# Computed substitutions in a minibinder against an FMN-binding domain-containing protein

## Target and site

The target is an FMN-binding domain-containing protein from an unclassified Elusimicrobiota bacterium, and the sequence shown may be one domain of it.

Target sequence: MILSQKDALALAFPAATTVERRTAFLSDSQVRAAEKAAQSKIETKVWTYYVGRSSAGVTGTAYFESHVVRAMDETFMVVVEPDGKVRFVEILSFCEPDEYLASKRWLGQFKGRPLDEELLLRRGLRNITGASLTSEAITRGVRRVLAVHGALNDLPPNVVD

The site combines strand residues Arg21, Thr23, Phe25, Val46, Thr48 and Tyr50 with loop residues Leu26, Ser27, Glu43, Thr44 and Lys45, and helix residue Asp28. It therefore offers a greasy centre around Phe25 and Val46, with positive charges at Arg21 and Lys45.

The binder is a 63-residue minibinder with three helices.

Starting sequence: DEEADELLADLVEYLRSRFGGDKAELVNEAIEKLKKVFAEDPSSLEAFREAIDKVLDEVRKKQ

Predicted structure:
């Protein structure tokens, strides 16, 4: 484990007055909309996320994505701006050799990006040489987060083919 | 365990607020099924989430 969830949330919301945990139980229509926007399957209707608030309103929303590799979870956090763009991505746990770990520089490519056709490897994002599975898993996870976030907040997709 | 308890509490609140009244017995039955799933494999949050997905499908279909 590289970073605890508590510490990750502190990074996500350093200026927030409150951080509220929420659980969404997506409708079938929300799942279908998110799948269309993400262009990938949404495997669960149960989504836990965290909303940061200040006196000025919502400061951001944090989601945690994971996948299982060799019976071990690999987990990252996606922080979404109130306008639906990525603020940043942070790795919490990673079970592969360190040479496959996505660098802070590589993760920095997500900053400011909306969910669109440029949020893909070899389009708007460069790949990680020798770690294509890692970079694809993170990219797909970020796309799913943005799609679900949009479905929960009725945000239109920016550019959908 | 703590995350599963929180998810169960959230789900109970959601189901009772959305499907209370005439469907209260169906909701209570679904909640008891979920408690059994967690008791049988308390270490698998993924299995618990899958069970929640099935409960949601069942309760929503019987409207």
């Amino acid at each position: 484990m590289i970073l605890s969830q508590k510490d990750a949330l502190a990074l996500a919301f350093p200026a927030a007055t409150t951080v509220e945990r929420r659980t969404a139980f997506l409708s079938d229509s929300q799942v279908r909309a998110a799948e269309k926007a993400a262009q990938s399957k949404i495997e669960t209707k149960v989504w836990t996320y965290y909303v940061g608030r200040s006196s000025a309103g919502v400061t951001g929303t944090a989601y945690f994505e994971s996948h299982v590799v060799r019976a071990m979870d690999e987990t990252f956090m996606v922080v979404v701006e109130p306008d639906g763009k990525v603020r940043f991505v942070e790795i919490l746990s990673f079970c592969e050799p360190d040479e496959y770990l996505a660098s802070k520089r590589w993760l920095g490519q997500f900053k400011g990006r909306p969910l669109d056709e440029e949020l893909l490897l070899r389009r708007g994002l460069r790949n990680i040489t020798g770690a294509s599975l890692t970079s694809e898993a993170i990219t797909r996870g970020v796309r799913r987060v943005l799609a679900v976030h949009g479905a929960l907040n009725d945000l239109p997709p920016n550019v959908v083919d | 365990d703590e995350e599963a308890d929180e998810l169960l509490a959230d789900l109970v609140e959601y189901l009772r607020s959305r499907f209370g009244g005439d469907k209260a017995e169906l909701v209570n039955e679904a909640i008891e099924k979920l408690k059994k799933v967690f008791a049988e494999d308390p270490s698998s949050l993924e299995a618990f989430r899958e069970a929640i997905d099935k409960v949601l499908d069942e309760v929503r279909k019987k409207q």

In the starting model, binder helices 1 and 3 make the contacts. On helix 1, Glu6 and Asp10 form salt bridges with target Arg21, Asp10 also hydrogen-bonds to Thr23, and Leu11 and Tyr14 pack against Phe25. On helix 3, Ile52 covers Phe25 and Val46, Asp53 hydrogen-bonds to Thr44 and to the backbone of Lys45, and Leu56 lies against Phe25 and Lys45. Asp57 pairs with Lys45, although it also sits near the like-charged Asp28. Arg60 hydrogen-bonds to the backbone of Phe25 and Leu26, with Lys45's like charge nearby.

All structures and all gains, losses and neutral results below are computed estimates, not measurements. Each design is compared with the reference, the best design so far.

## L7I/D53E/L56V/R60K

This design combines four substitutions, one on helix 1 and three on helix 3, and ranks far worse, so the starting design remains the reference. In the reference, Leu7 only grazes Thr23, Phe25, Val46 and Thr48, while Asp53, Leu56 and Arg60 hold Thr44, Lys45, Phe25 and Leu26. The model no longer places the variant reliably, so its new contacts cannot be read. Val56 is smaller than leucine and may cover Phe25 less well, but the four effects cannot be separated.

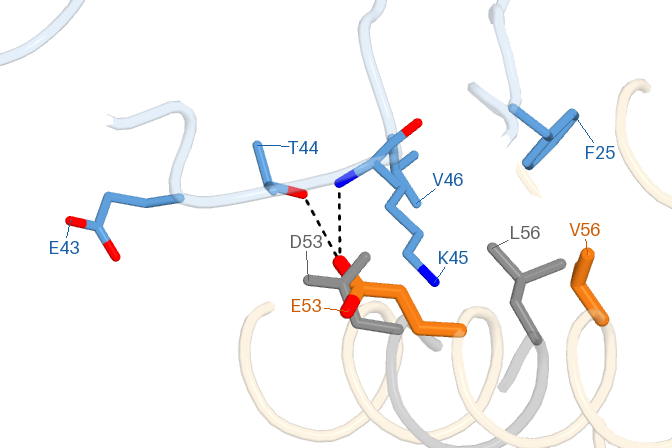
Close-up of D53E and L56V near target Phe25, Glu43, Thr44, Lys45 and Val46, with old side chains gray, new ones orange and target residues blue. Each close-up shows one of several predicted models, with close polar atoms joined by dashes; a bond that most other predictions lack is treated as absent in the text.

## L11F/A24P

Here Leu11 on helix 1 becomes phenylalanine and Ala24 on helix 2 becomes proline. The pair is expected to help, and this design becomes the reference. Residue 11 rests on target Phe25 both before and after; the larger aromatic side chain probably suits that aromatic neighbor. Leu7 also gains packing against Val46. Position 24 has no steady target contact in either version, so any contribution from proline is not explained by the interface.

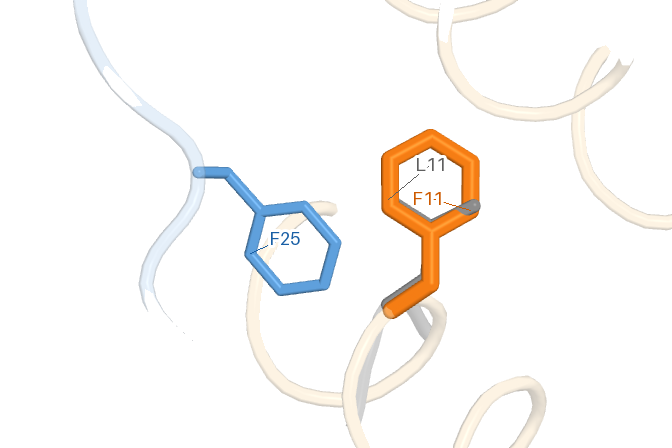
Close-up of L11F beside target Phe25.

## D10W/Y14V

Both substitutions fall on helix 1, and together they are expected to hurt badly; the reference stands. Asp10 gives a salt bridge to Arg21, a hydrogen bond to Thr23 and packing on Thr23 and Phe25, while Tyr14 packs on Phe25. With the variant's placement uncertain, no replacement contacts can be assigned. Tryptophan cannot supply the negative charge that pairs with Arg21, which is one likely reason for the loss.

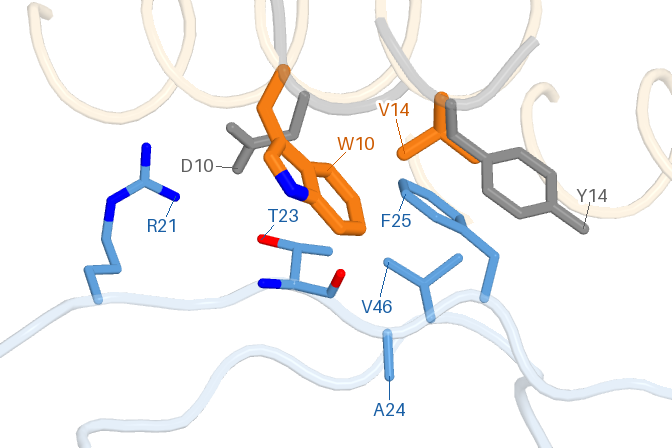
Close-up of D10W and Y14V, laid onto the earlier design's pose, near target Arg21, Thr23, Ala24, Phe25 and Val46.

## L56Q/R60K

On helix 3, Leu56 becomes glutamine and Arg60 becomes lysine. This design ranks far worse and is not carried forward. The reference uses Leu56 against Phe25 and Lys45, and Arg60 to hydrogen-bond to the backbone of Phe25 and Leu26. Neither new side chain has a dependable modelled position. Glutamine's polarity is probably a poor match for Phe25, though the lysine may contribute as well.

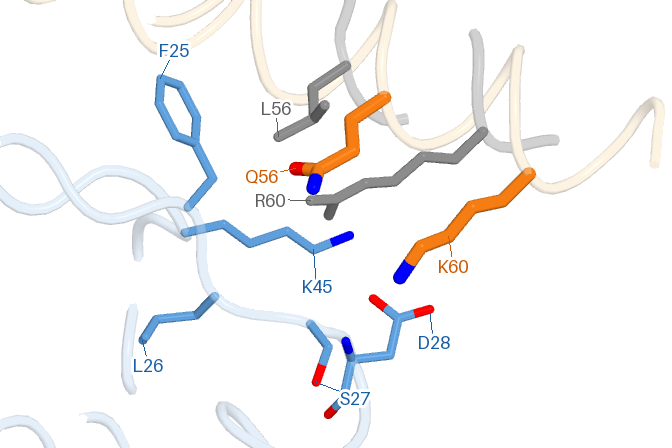
Close-up of L56Q and R60K near target Phe25, Leu26, Ser27, Asp28 and Lys45.

## S43L/R49K

Ser43, in a loop, becomes leucine, and Arg49 on helix 3 becomes lysine. The design ranks better and becomes the reference. Arg49 makes only slight contact with Val46 and Thr48, whereas Lys49 packs on Val46; the hydrocarbon part of lysine may account for this. Leu56 meanwhile loses its packing on Phe25 but keeps Lys45. Residue 43 has no steady target contact before or after, so its share of the gain is unclear.

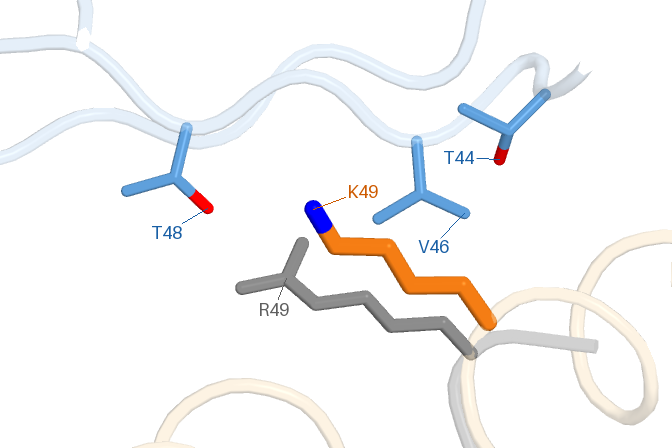
Close-up of R49K near target Thr44, Val46 and Thr48.

## E3D/Y14R

Two helix 1 positions change, Glu3 to aspartate and Tyr14 to arginine, and the result ranks far worse. The reference is kept. Glu3 has only a faint contact with target Gln5, but Tyr14 packs on Phe25. The variant's interface is not modelled with confidence. A charged arginine in place of an aromatic ring is likely to be less at ease against Phe25, while the effect of E3D remains unresolved.

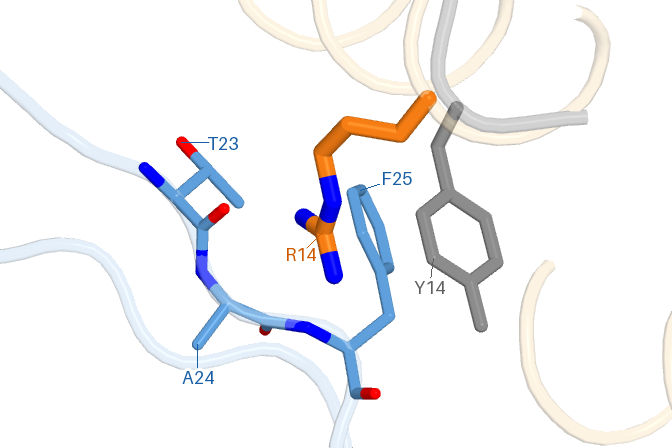
Close-up of Y14R, laid onto the earlier design's pose, near target Thr23, Ala24 and Phe25.

## L7T/F11N

Leu7 becomes threonine and Phe11 becomes asparagine, both on helix 1. The pair is expected to hurt severely, leaving the reference unchanged. Before the substitutions, Leu7 packs on Val46 and Phe11 on Phe25; afterwards, no trustworthy arrangement emerges. Both replacements are more polar, which probably weakens the fit to these greasy target residues.

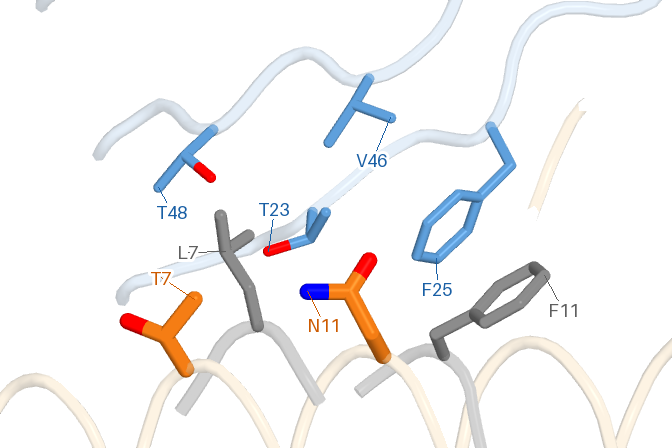
Close-up of L7T and F11N, laid onto the earlier design's pose, near target Thr23, Phe25, Val46 and Thr48.

## E6D/Y14I

Glu6 becomes aspartate and Tyr14 becomes isoleucine, again on helix 1. This design ranks far worse, and the reference remains. Glu6 packs on and forms a salt bridge with Arg21, while Tyr14 packs on Phe25. The new contacts are too uncertain to describe. Aspartate retains the negative charge, so the loss of Tyr14's aromatic ring is a plausible contributor, though not an isolated one.

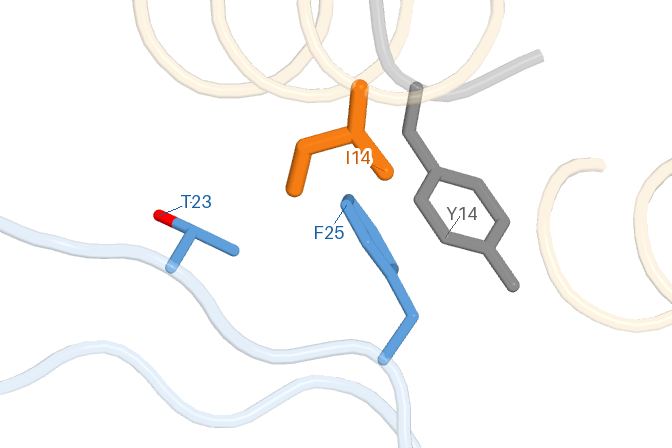
Close-up of Y14I near target Thr23 and Phe25.

## E6V/D10K

Valine replaces Glu6 and lysine replaces Asp10, so both acidic partners of target Arg21 disappear from helix 1. The design is expected to do far worse, and the reference holds. Asp10 also hydrogen-bonds to Thr23 and packs on Thr23 and Phe25. No reliable pose shows what takes over. Lysine at position 10 probably brings unfavorable positive charge toward Arg21.

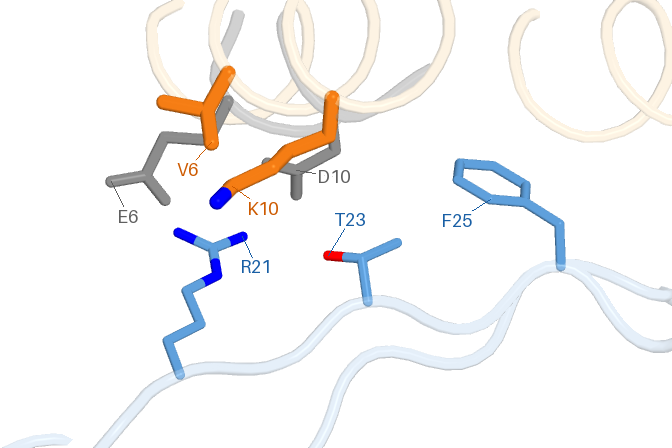
Close-up of E6V and D10K near target Arg21, Thr23 and Phe25.

## E6K/D10E/Y14F/D53E

Four contact positions change at once, yet the design ranks about the same, and the reference is retained. Lys6 still packs on Arg21 but now places like charge beside it. Glu10 keeps the salt bridge to Arg21 and the hydrogen bond to Thr23, though not the packing on Phe25. Phe14 still packs on Phe25, and Glu53 keeps its hydrogen bonds to Thr44 and the Lys45 backbone while adding packing on Lys45.

Elsewhere, Glu3 gains a salt bridge with Arg21, while Leu7 loses Val46 and Leu56 loses Lys45. The even result may reflect how much of the original chemistry survives: acids at 10 and 53, and an aromatic ring at 14.

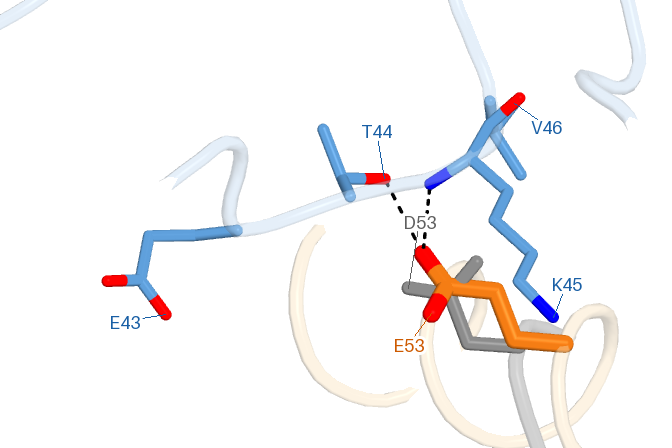
Close-up of D53E near target Glu43, Thr44, Lys45 and Val46.

## I52F/D53A/L56H/D57P

These four helix 3 substitutions rank far worse together, so the reference does not move. They replace Ile52, which packs on Phe25 and Val46; Asp53, which hydrogen-bonds to Thr44 and the Lys45 backbone; Leu56, which packs on Lys45; and Asp57, which forms a salt bridge with Lys45. The variant has no dependable placement. Alanine cannot make the side-chain hydrogen bonds of Asp53, a likely part of the loss, but the design does not isolate it.

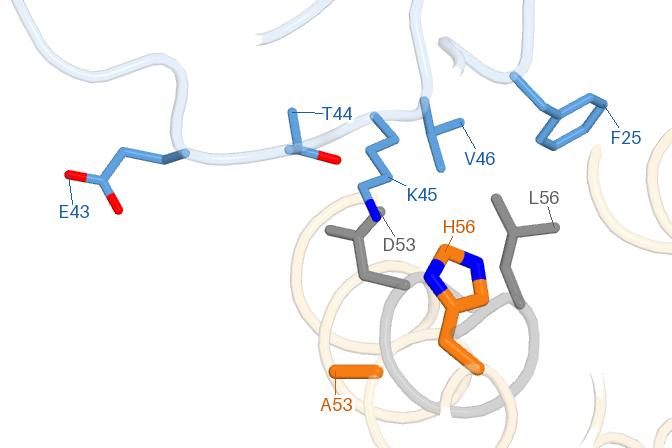
Close-up of D53A and L56H, laid onto the earlier design's pose, near target Phe25, Glu43, Thr44, Lys45 and Val46.

## D10R/F11L

Asp10 becomes arginine, and Phe11 returns to the leucine of the starting design. The design ranks far worse and is set aside. In the reference, Asp10 pairs with Arg21 and hydrogen-bonds to Thr23, while Phe11 packs on Phe25. The variant's contacts cannot be assigned with confidence. Since the starting design also carries Leu11, the positive charge placed near Arg21 is the likelier problem.

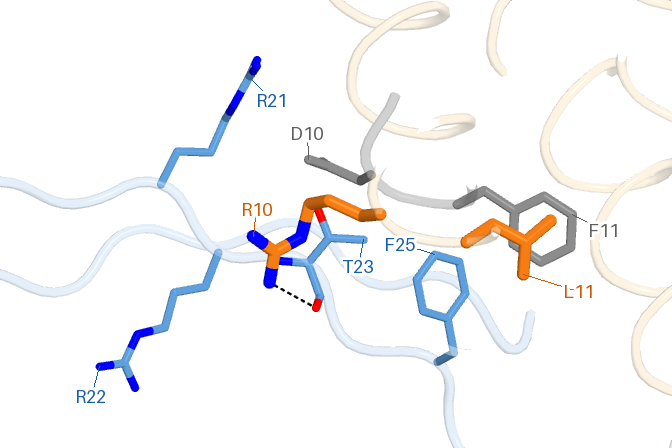
Close-up of D10R and F11L near target Arg21, Arg22, Thr23 and Phe25.

## E6L/S17K/E46A/K61A

Leucine replaces Glu6 on helix 1, alongside S17K on the same helix and E46A and K61A on helix 3. Together they are expected to help, and this design becomes the reference. Leu6 still packs on Arg21 but gives up the salt bridge, while Glu3 gains one with the same target residue. That new charge pair may offset the lost one. Positions 17, 46 and 61 have no steady target contact before or after, so the contacts do not show what they add.

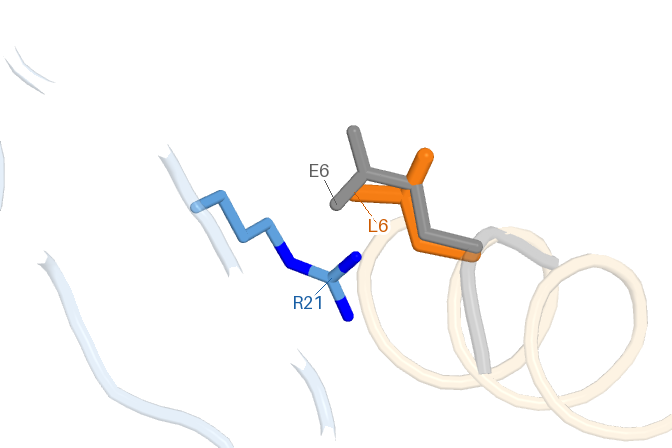
Close-up of E6L beside target Arg21.

## L7H/D57Y

Leu7 on helix 1 becomes histidine, and Asp57 on helix 3 becomes tyrosine. The design ranks far worse, and the reference is unchanged. Leu7 packs on Val46; Asp57 forms a salt bridge with Lys45 despite its nearness to Asp28. Neither replacement is confidently placed. Histidine is more polar than leucine and probably suits Val46 less, while tyrosine lacks the negative charge of Asp57.

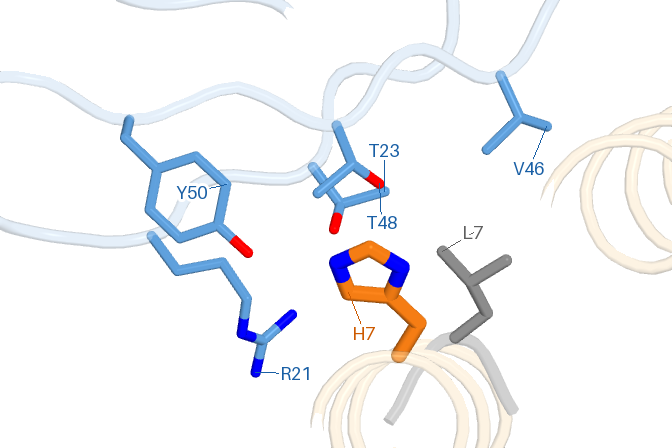
Close-up of L7H near target Arg21, Thr23, Val46, Thr48 and Tyr50.

## L6F/L7W/F11L/Y14V

Four neighboring helix 1 positions change, and the design is expected to do far worse than the reference, which stays. Leu6 packs on Arg21, Leu7 on Val46, and Phe11 and Tyr14 on Phe25. The altered face yields no reliable set of contacts. Together, F11L and Y14V remove both aromatic side chains that meet Phe25, a plausible cause, although the larger residues at 6 and 7 may also matter.

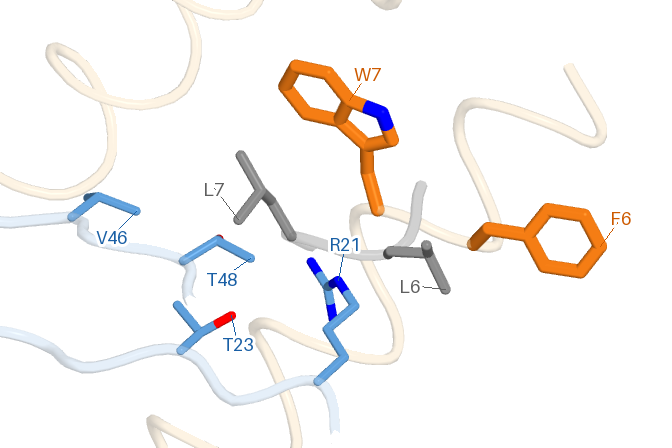
Close-up of L6F and L7W, laid onto the earlier design's pose, near target Arg21, Thr23, Val46 and Thr48.

## L6F/K49R/D57P/R60E

One helix 1 substitution joins three on helix 3, and the design ranks far worse. The reference is retained. Leu6 packs on Arg21, Lys49 on Val46, Asp57 pairs with Lys45, and Arg60 hydrogen-bonds to the backbone of Phe25 and Leu26. What replaces these contacts is uncertain. D57P removes the negative charge that pairs with Lys45, a likely contributor; the starting design already tolerates Arg49.

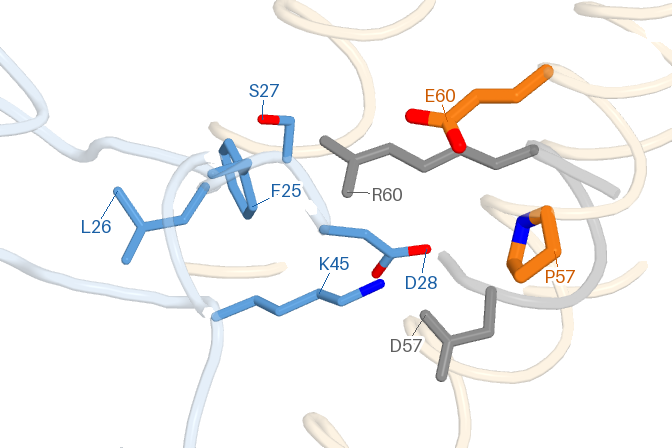
Close-up of D57P and R60E near target Phe25, Leu26, Ser27, Asp28 and Lys45.

## Best design

The best design overall is the one reached with E6L/S17K/E46A/K61A, which also carries L11F, A24P, S43L and R49K. It ranks far better than the starting design, and its predicted interface is modelled with confidence.

Final sequence: DEEADLLLADFVEYLRKRFGGDKPELVNEAIEKLKKVFAEDPLSLAAFKEAIDKVLDEVRAKQ

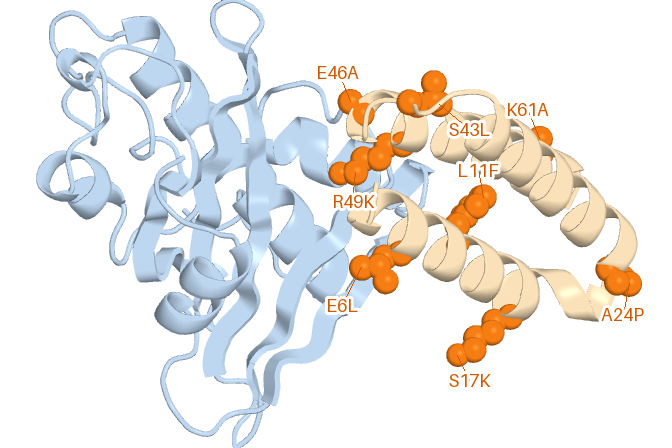
The whole final complex, with the target pale blue, the binder pale orange, and side chains that differ from the start shown as orange spheres.

## What this target wants from a binder

The predictions favor a greasy center framed by charge. Toward Phe25, position 11 favors phenylalanine, although leucine is workable in the starting design, and position 14 favors an aromatic residue: tyrosine and phenylalanine hold up, while designs with valine, isoleucine or arginine fail. Leucine at 7 and isoleucine at 52 serve Val46, and every design that changes either ranks far worse, always with other substitutions present.

Near Arg21, position 10 favors an acid. Aspartate and glutamate both keep the key contacts, whereas designs with lysine, arginine or tryptophan fare badly. Position 6 is more permissive: leucine appears in the best design and lysine in a neutral one, so a negative charge there is not essential, particularly when Glu3 can pair with Arg21.

Around Thr44 and Lys45, position 53 favors aspartate or glutamate, position 56 leucine, and position 57 aspartate. Arginine at 60 reaches the backbone of Phe25 and Leu26, and no design that replaces it ranks well. Lysine at 49 adds packing on Val46.

The predictions advise against positive charge at position 10, polar residues at 7 and 11, and loss of the aromatic ring at 14. Because every design combines substitutions, these are patterns rather than isolated effects, and the gains that accompany changes away from the interface remain unexplained.